Mutating a minibinder against a halobacterial Tat protein

The binder covered a largely acidic surface of the target, made of a strand, a short helix and their flanking loops, with a few hydrophobic side chains among the charges. The target was a protein from Halobacteria, or one domain of it, annotated as a Tat (twin-arginine translocation) pathway signal sequence.

Target: MPSRRTVLTLLGTAGIGAIAGCSSLGQQAGYVQLKSIEVRYSEDNERHAKILLRVSLSEPAGEEKPQVDWLDEEWSDHFETLHEPVVSESLDEAIQREYDEVRYIIGVCSPSGSDEGCRNAETSRDDFNRVQVHDRVTASYGDSHISVQDVDGKWEFEKRSCVALC

Starting binder, 80 residues: GMTPAQQIKKDALEILAMLKKGEREEAKKMAQEVYEELKKEDPKLAEQFVEYMSAFALQKLGFESPNAAREFVKELLGLQ

A model of the two together, with the target as the first chain:
């Protein structure tokens, strides 16, 4: 019964929060945790997949530039700034000419930065280019995609004690 | 001509090939020379070189994480 906001909040989302309300609204503020360019192709009657470039949170998050987790050697010199990838129309066309499928993936975490609040999904080339890792964004979520509604600077990550976790 | 990114990629791969052959002192010398030349030209190119070296080292030398590869490259270059 979401008609009484206080009751819904007090019940917590633990018992009901899975699908009700939050997912149906489709927009949540969060930060970009991942950008990945992934391709699929067929070779010798087998399906293959590989990553052309993957960028993720710095460690600790937000304190340095994003980290490059993977860089395909063949395509490596098509990116001017590896930790802030942008895919031009011509680069997109070249990738699509070489492979059967290209997917532009972003990951958005909401709230607090917990891995439990993160979703990685395909997005458009335009939205992929609008965001970089560490950005604060407002996103909406479909079944298997993320759409970027707003980009509002960089997320302010909490500074963590490294005594126990480092 | 080669673009700066193409030149940086070529130099990074050559240095890593030396490392795989066990030619560590030669690789270190070349890496430091490339880094210093790039830094004089444009510090952003030197940073890009470190990014290429780190990404390729992770993949070709078998580090456990991107941070481990990056720390290896920083040590090779004397950047700490």
């Amino acid at each position: 019964m979401p008609s009484r906001r206080t009751v819904l909040t007090l019940l917590g989302t633990a018992g009901i929060g899975a699908i009700a309300g939050c997912s149906s609204l489709g927009q949540q503020a969060g930060y970009v945790q991942l950008k990945s360019i992934e391709v699929r192709y067929s070779e010798d009657n087998e399906r293959h997949a590989k990553i052309l470039l993957r960028v993720s949170l710095s460690e600790p998050a937000g304190e340095e530039k994003p980290q490059v987790d993977w860089l395909d050697e063949e395509w490596s010199d098509h990116f001017e700034t590896l930790h802030e990838p942008v895919v031009s129309e011509s680069l997109d066309e070249a990738i699509q000419r070489e492979y059967d499928e290209v997917r532009y993936i972003i990951g958005v975490c909401s709230p607090s930065g917990s891995d439990e609040g993160c979703r990685n999904a395909e997005t458009s080339r335009d939205d992929f280019n609008r965001v970089q890792v560490h950005d604060r964004v407002t996103a909406s979520y479909g079944d298997s995609h993320i759409s970027v509604q707003d980009v509002d600077g960089k997320w302010e990550f909490e500074k963590r004690s490294c005594v126990a976790l480092c | 001509g080669m673009t700066p990114a193409q030149q940086i990629k070529k130099d990074a791969l050559e240095i890593l090939a030396m490392l795989k052959k066990g030619e560590r002192e030669e690789a270190k010398k070349m890496a430091q020379e490339v880094y210093e030349e790039l830094k004089k030209e444009d510090p952003k190119l030197a940073e890009q070189f470190v990014e290429y070296m780190s990404a390729f080292a992770l993949q070709k030398l078998g580090f456990e994480s991107p941070n481990a590869a990056r720390e290896f490259v920083k040590e090779l270059l004397g950047l700490q």

All structures here were computed, so every effect on binding is a prediction, not a measurement. Each mutant was made from the baseline, the best design so far, and compared with it. All mutations were in the binder.

1. Glu51→Tyr + Tyr52→Ser + Phe56→Val + Gln59→Ala changed four helix 3 residues. On the target, Glu51 had touched Leu82 and His83, both aromatics Leu71 and Ser76, and Gln59 Trp70 and Leu71. The model rated this mutant far less likely to bind and could not place it reliably. Shrinking three side chains probably stripped cover from the hydrophobic patch, though no single mutation could be blamed.

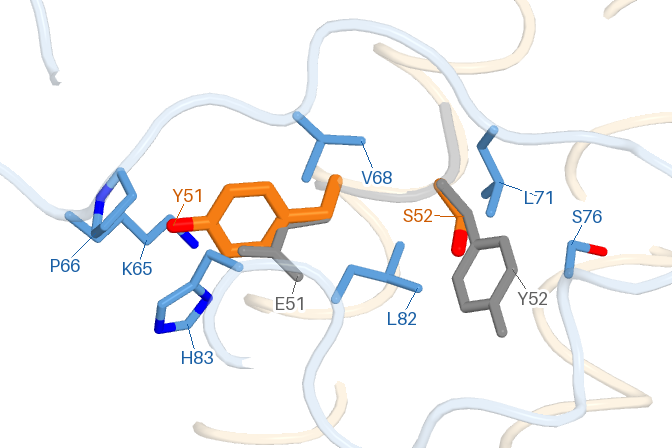
Glu51→Tyr + Tyr52→Ser laid onto the baseline pose near target Leu71, Leu82 and His83, with old side chains gray, new ones orange and target residues blue. Here and below, any dashes link polar atoms that lie close in one sampled model; only those that persist from model to model count as bonds in the text.

2. Ala5→Arg + Asn67→Tyr altered helices 1 and 4. Ala5 had rested against target Asp77, and Asn67 had hydrogen-bonded to target Glu59 and Gln67. The pair was far more likely to bind, by the model, and became the baseline. Arg5 hydrogen-bonded to the Asp77 backbone and reached target Phe79 and Glu80, while Tyr67 lay against target Glu59. A long cation plausibly suited that acidic loop, but the two contributions were not separated.

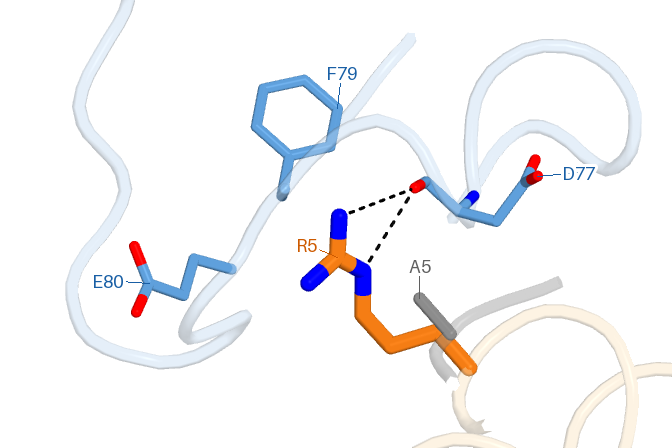
Ala5→Arg beside target Asp77, Phe79 and Glu80.

3. Glu51→Lys reversed a helix 3 charge that had touched target Val68 and Leu82 and hydrogen-bonded to His83. Binding became far less likely in the model. Lys51 still met Leu82 and His83, but traded the histidine hydrogen bond for one to the backbone of target Pro66. Target Lys65 lay nearby, so this corner may have repelled a cation despite the surface's overall acidity.

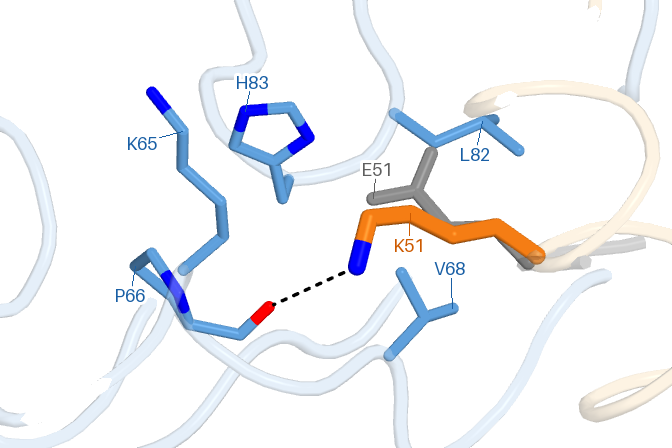
Glu51→Lys with target Lys65, Pro66, Leu82 and His83.

4. Arg5→Ser + Lys9→Glu + Gln48→Phe + Glu51→Asp involved helices 1 and 3. Arg5 and Lys9 had held target Asp77, the lysine through a salt bridge, while Gln48 and Glu51 had flanked target Leu82. The mutant was predicted to be far less likely to bind, and no dependable complex emerged. Losing two cations and placing an acid beside Asp77 seemed the likeliest cause.

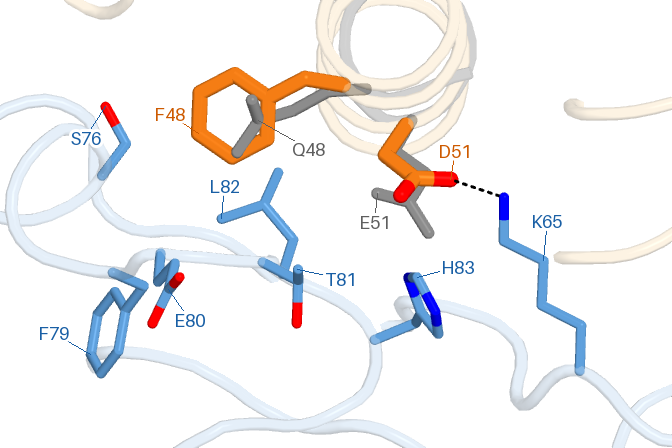
Glu51→Asp + Gln48→Phe near target Glu80, Leu82 and His83.

5. Leu13→Tyr enlarged a helix 1 residue that had lain against target Glu73. By the model, this one mutation made binding far less likely. Tyr13 still touched Glu73, but the binder's Lys9 and Phe56 no longer packed against it, and Arg5 left target Phe79. The ring may have crowded its neighbors out of position.

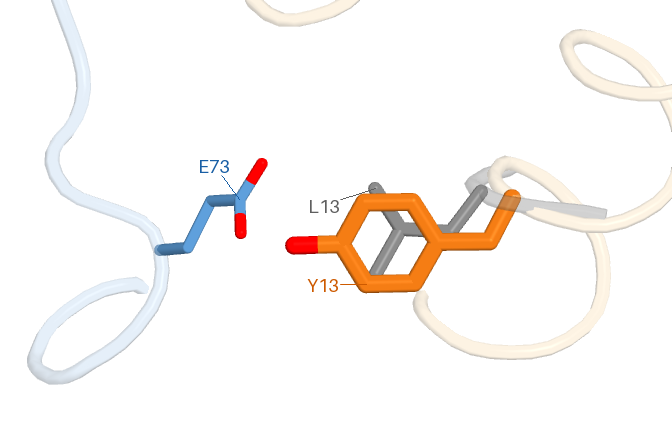
Leu13→Tyr beside target Glu73.

6. Leu58→Phe replaced a helix 3 residue that had only grazed target Asp69. The model judged the mutant more likely to bind, and Phe58 was carried forward. Its ring reached target Trp70, suggesting that a larger aromatic side chain could use nonpolar surface that leucine had missed.

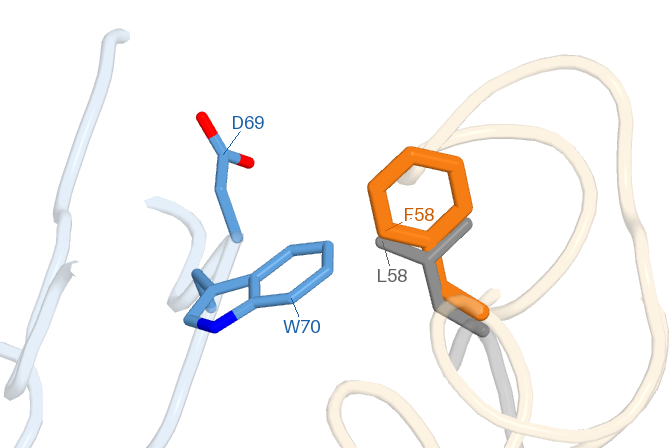
Leu58→Phe with target Asp69 and Trp70.

7. Glu51→Asp shortened the acid that had contacted target Val68, Leu82 and His83. The predicted likelihood of binding was about unchanged, and the baseline stayed. Asp51 let go of Val68 but kept Leu82 and the His83 hydrogen bond. Set against the lysine mutant, this suggested that charge mattered more here than length.

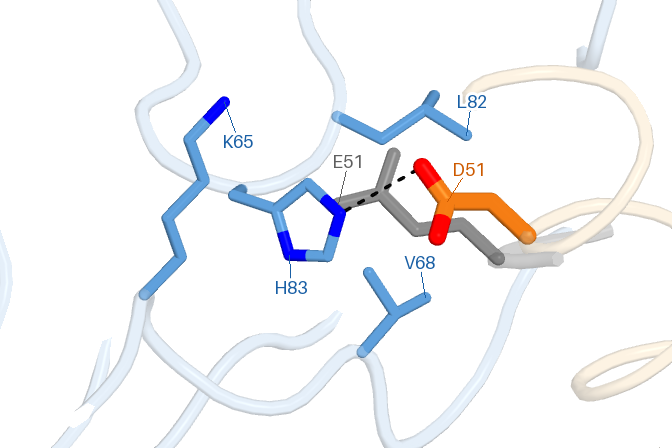
Glu51→Asp with target Val68, Leu82 and His83.

8. Lys9→Glu + Phe56→His + Arg70→Leu + Lys74→His spanned three helices. Lys9 had formed a salt bridge with target Asp77, Phe56 had covered target Leu71 and Glu73, and Arg70 and Lys74 had both paired with target Glu64. The modeled mutant was far less likely to bind and had no trustworthy placement. Removing three salt bridges to an acidic surface probably contributed, as may the more polar ring at 56.

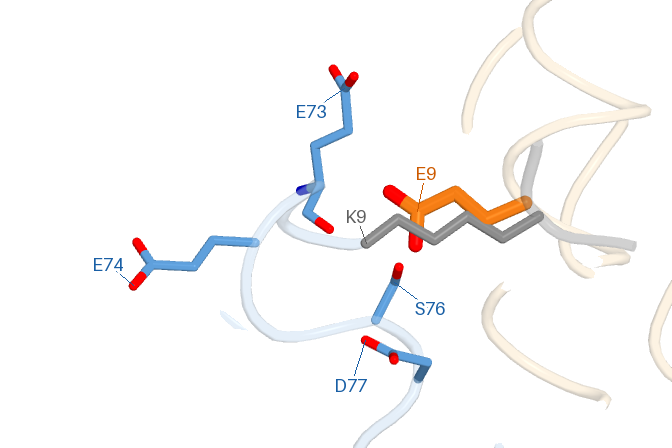
Lys9→Glu laid onto the baseline pose near target Glu73 and Asp77.

9. Arg5→Lys + Tyr67→Asn + Arg70→Ala + Lys74→Tyr fell mostly on helix 4. Arg5 had bonded to the target's Asp77 backbone, Tyr67 had touched target Glu59, and Arg70 and Lys74 had shared target Glu64. This set was less likely to bind, according to the model. Lys5 and Asn67 found backbone hydrogen bonds, but Ala70 and Tyr74 made no lasting contact. Leaving Glu64 unpaired was a plausible, though not isolated, cause.

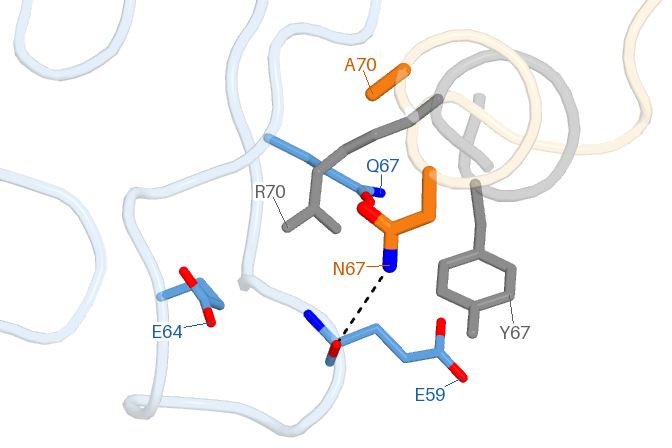
Tyr67→Asn + Arg70→Ala with target Glu59, Glu64 and Gln67.

10. Lys9→Val exchanged the helix 1 residue that had bridged to target Asp77 and hydrogen-bonded to the backbone of target Glu73. The model found binding far less likely. Val9 touched target Ser76 and Asp77 but could form neither polar bond. This single mutation pointed to a need for a long cation here, consistent with both mutants carrying Glu9.

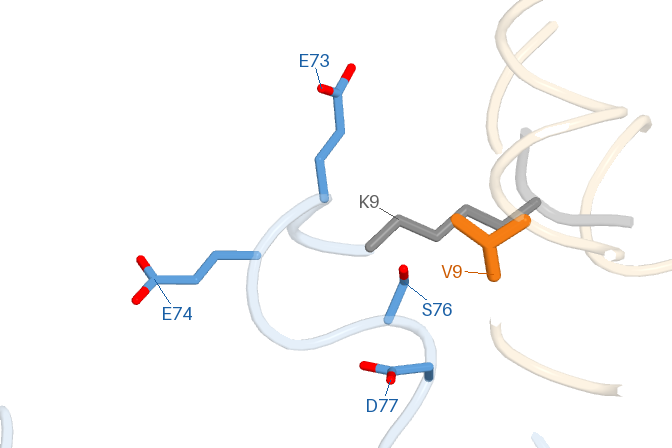
Lys9→Val with target Glu73, Ser76 and Asp77.

11. Lys9→Leu + Leu13→Phe + Tyr52→Lys + Arg70→Glu came next. On the target, Lys9 had paired with Asp77, Leu13 had touched Glu73, Tyr52 had covered Leu71, Ser76 and Leu82, and Arg70 had paired with Glu64. Together they left the binder far less likely to bind in the model. Leu9 made only glancing contact, Phe13 stayed on Glu73, Lys52 gave up Leu71 while bonding to the target backbone, and Glu70 found no partner. The changes at 9 and 13 resembled mutations that had been costly alone, so either might have sufficed.

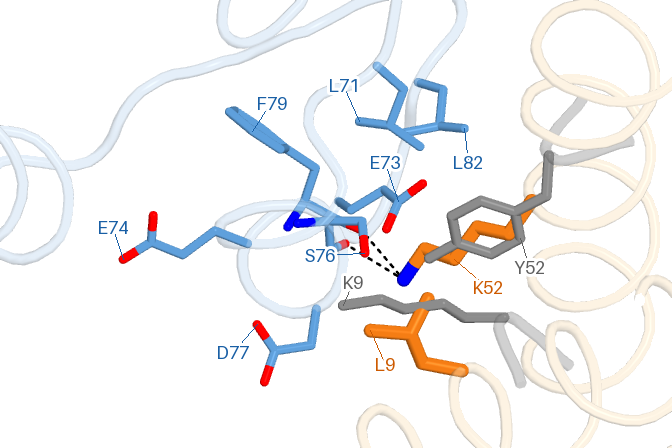
Tyr52→Lys + Lys9→Leu near target Leu71, Ser76, Asp77 and Leu82.

12. Gly1→Ser + Gln48→Leu + Glu51→Asp + Tyr52→Ile changed the N-terminus, which had no steady target contact, and three residues around target Leu82. Gln48 had also bonded to the target's Phe79 backbone, Glu51 to His83, and Tyr52 to the Ser76 backbone. The mutant was more likely to bind, by the model, and all four mutations entered the baseline. Leu48 packed against target Glu80 and Leu82, and Asp51 added a salt bridge to target Lys65. Ser1 stayed free, Ile52 only brushed the target, and Phe58 lost target Trp70. Since Asp51 alone had been neutral, the gain presumably involved the other mutations or their combination.

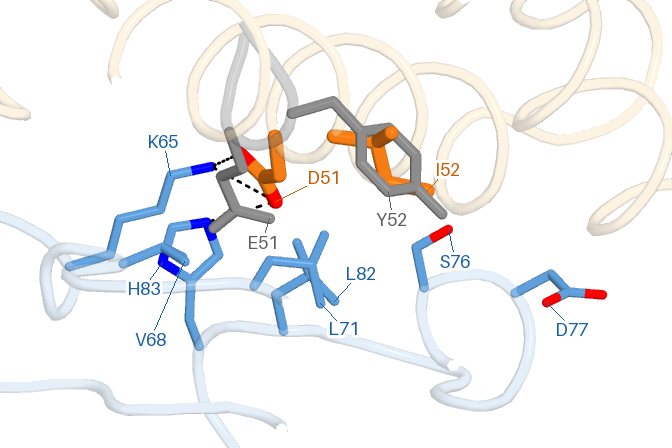
Glu51→Asp + Tyr52→Ile with target Lys65, Leu71, Leu82 and His83.

13. Glu47→Met + Leu48→Val + Gln59→Asn + Arg70→Glu altered two charges and shortened two side chains. Glu47 had paired with target Lys65 and Arg70 with target Glu64; Leu48 had touched target Glu80 and Leu82, and Gln59 target Trp70 and Leu71. Predicted binding was far less likely. Met47 and Val48 lost contact, whereas Asn59 kept the glutamine's interactions and Glu70 paired with Lys65. That bridge may have been a poor substitute for the one to Glu64, but the cause remained unresolved.

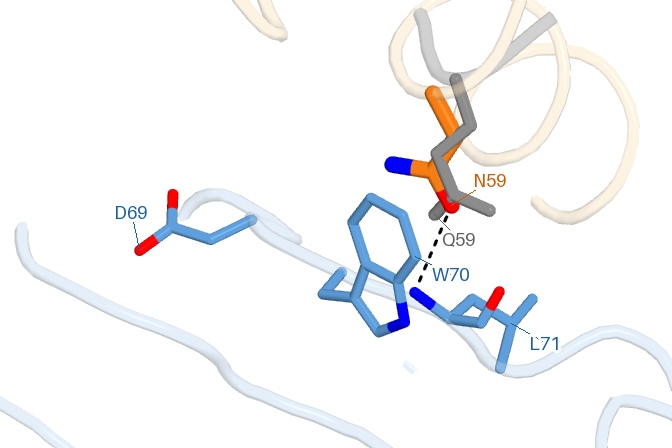
Gln59→Asn with target Asp69, Trp70 and Leu71.

14. Leu48→Ala trimmed the side chain that had lain on target Glu80 and Leu82. The model considered the mutant about as likely to bind as the baseline, which was retained. Ala48 hardly reached Leu82, while the binder's Arg5 shifted into a salt bridge with Glu80. Either the leucine's packing was worth little or the arginine made up for it.

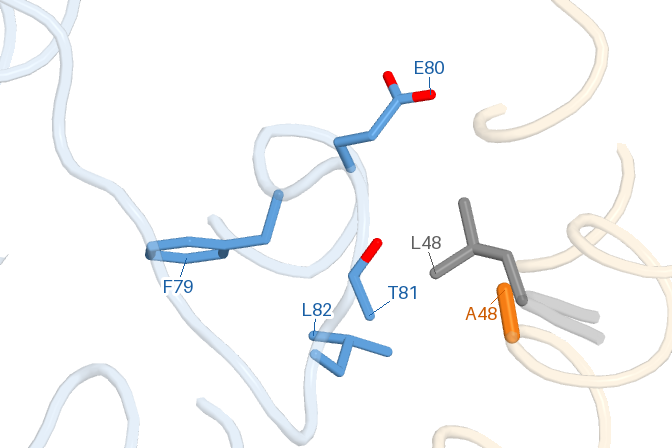
Leu48→Ala near target Glu80 and Leu82.

15. Glu47→Arg + Ile52→Thr replaced a salt-bridge partner of target Lys65 and a residue that had skimmed target Leu71, Ser76 and Leu82. The modeled chance of binding hardly moved, so neither was kept. Arg47 bonded to the backbone of target Pro66 and touched His83, Thr52 packed against Leu71, and Phe58 regained target Trp70. Both positions appeared tolerant, although opposing effects could have canceled.

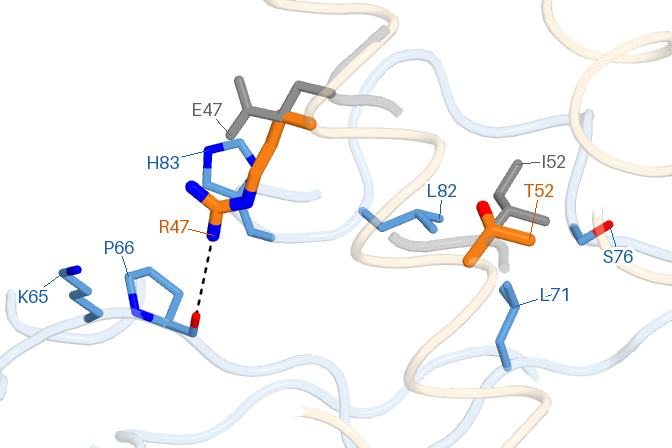
Glu47→Arg + Ile52→Thr with target Lys65, Pro66, Leu71 and His83.

16. Phe56→Tyr + Arg70→His changed the ring lying on target Leu71, Glu73 and Ser76, and the cation paired with target Glu64. By the model, the mutant was far less likely to bind, and it was dropped. Tyr56 kept Leu71 and Glu73 and hydrogen-bonded to Ser76, while His70 touched target Gln67 but lost the salt bridge. That loss, or the cost of burying a hydroxyl, could have been responsible.

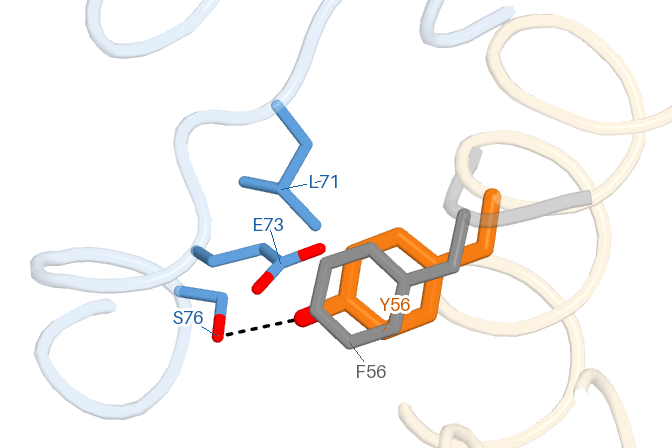
Phe56→Tyr with target Leu71, Glu73 and Ser76.

The best design overall was mutant 12, which carried Gly1→Ser + Ala5→Arg + Gln48→Leu + Glu51→Asp + Tyr52→Ile + Leu58→Phe + Asn67→Tyr. The model placed it confidently and rated it far more likely to bind than the start.

Final binder: SMTPRQQIKKDALEILAMLKKGEREEAKKMAQEVYEELKKEDPKLAELFVDIMSAFAFQKLGFESPYAAREFVKELLGLQ

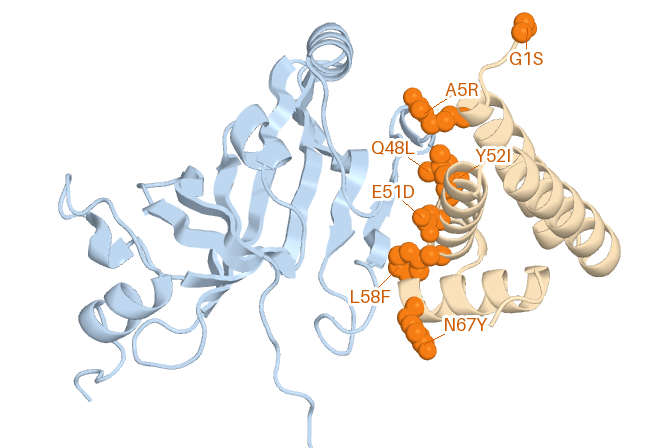
The whole final complex, with the target pale blue, the binder pale orange and side chains that differ from the start as orange spheres.

The predictions favored cations facing the target's acids: Lys9 at Asp77 most clearly, with Arg5 along the same loop and Arg70 at Glu64. Every mutant lacking Arg70 fared worse, though it was never changed alone. Binder position 51 was the exception, favoring an acid of either length beside target Lys65 and His83.

Between these charges, the predictions favored leucine at binder position 13 against target Glu73 and phenylalanine at 58, although its contact with target Trp70 came and went. Binder Ala55, Phe56 and Gln59 covered the target's Trp70 and Leu71 stretch, and Lys60 paired with Glu73, but none was tested singly. Binder positions 47, 48 and 52 allowed some variety. The changes to avoid, by the model, were a neutral or acidic residue at 9, an aromatic ring at 13, lysine at 51 and, less certainly, replacing Phe56 or Arg70.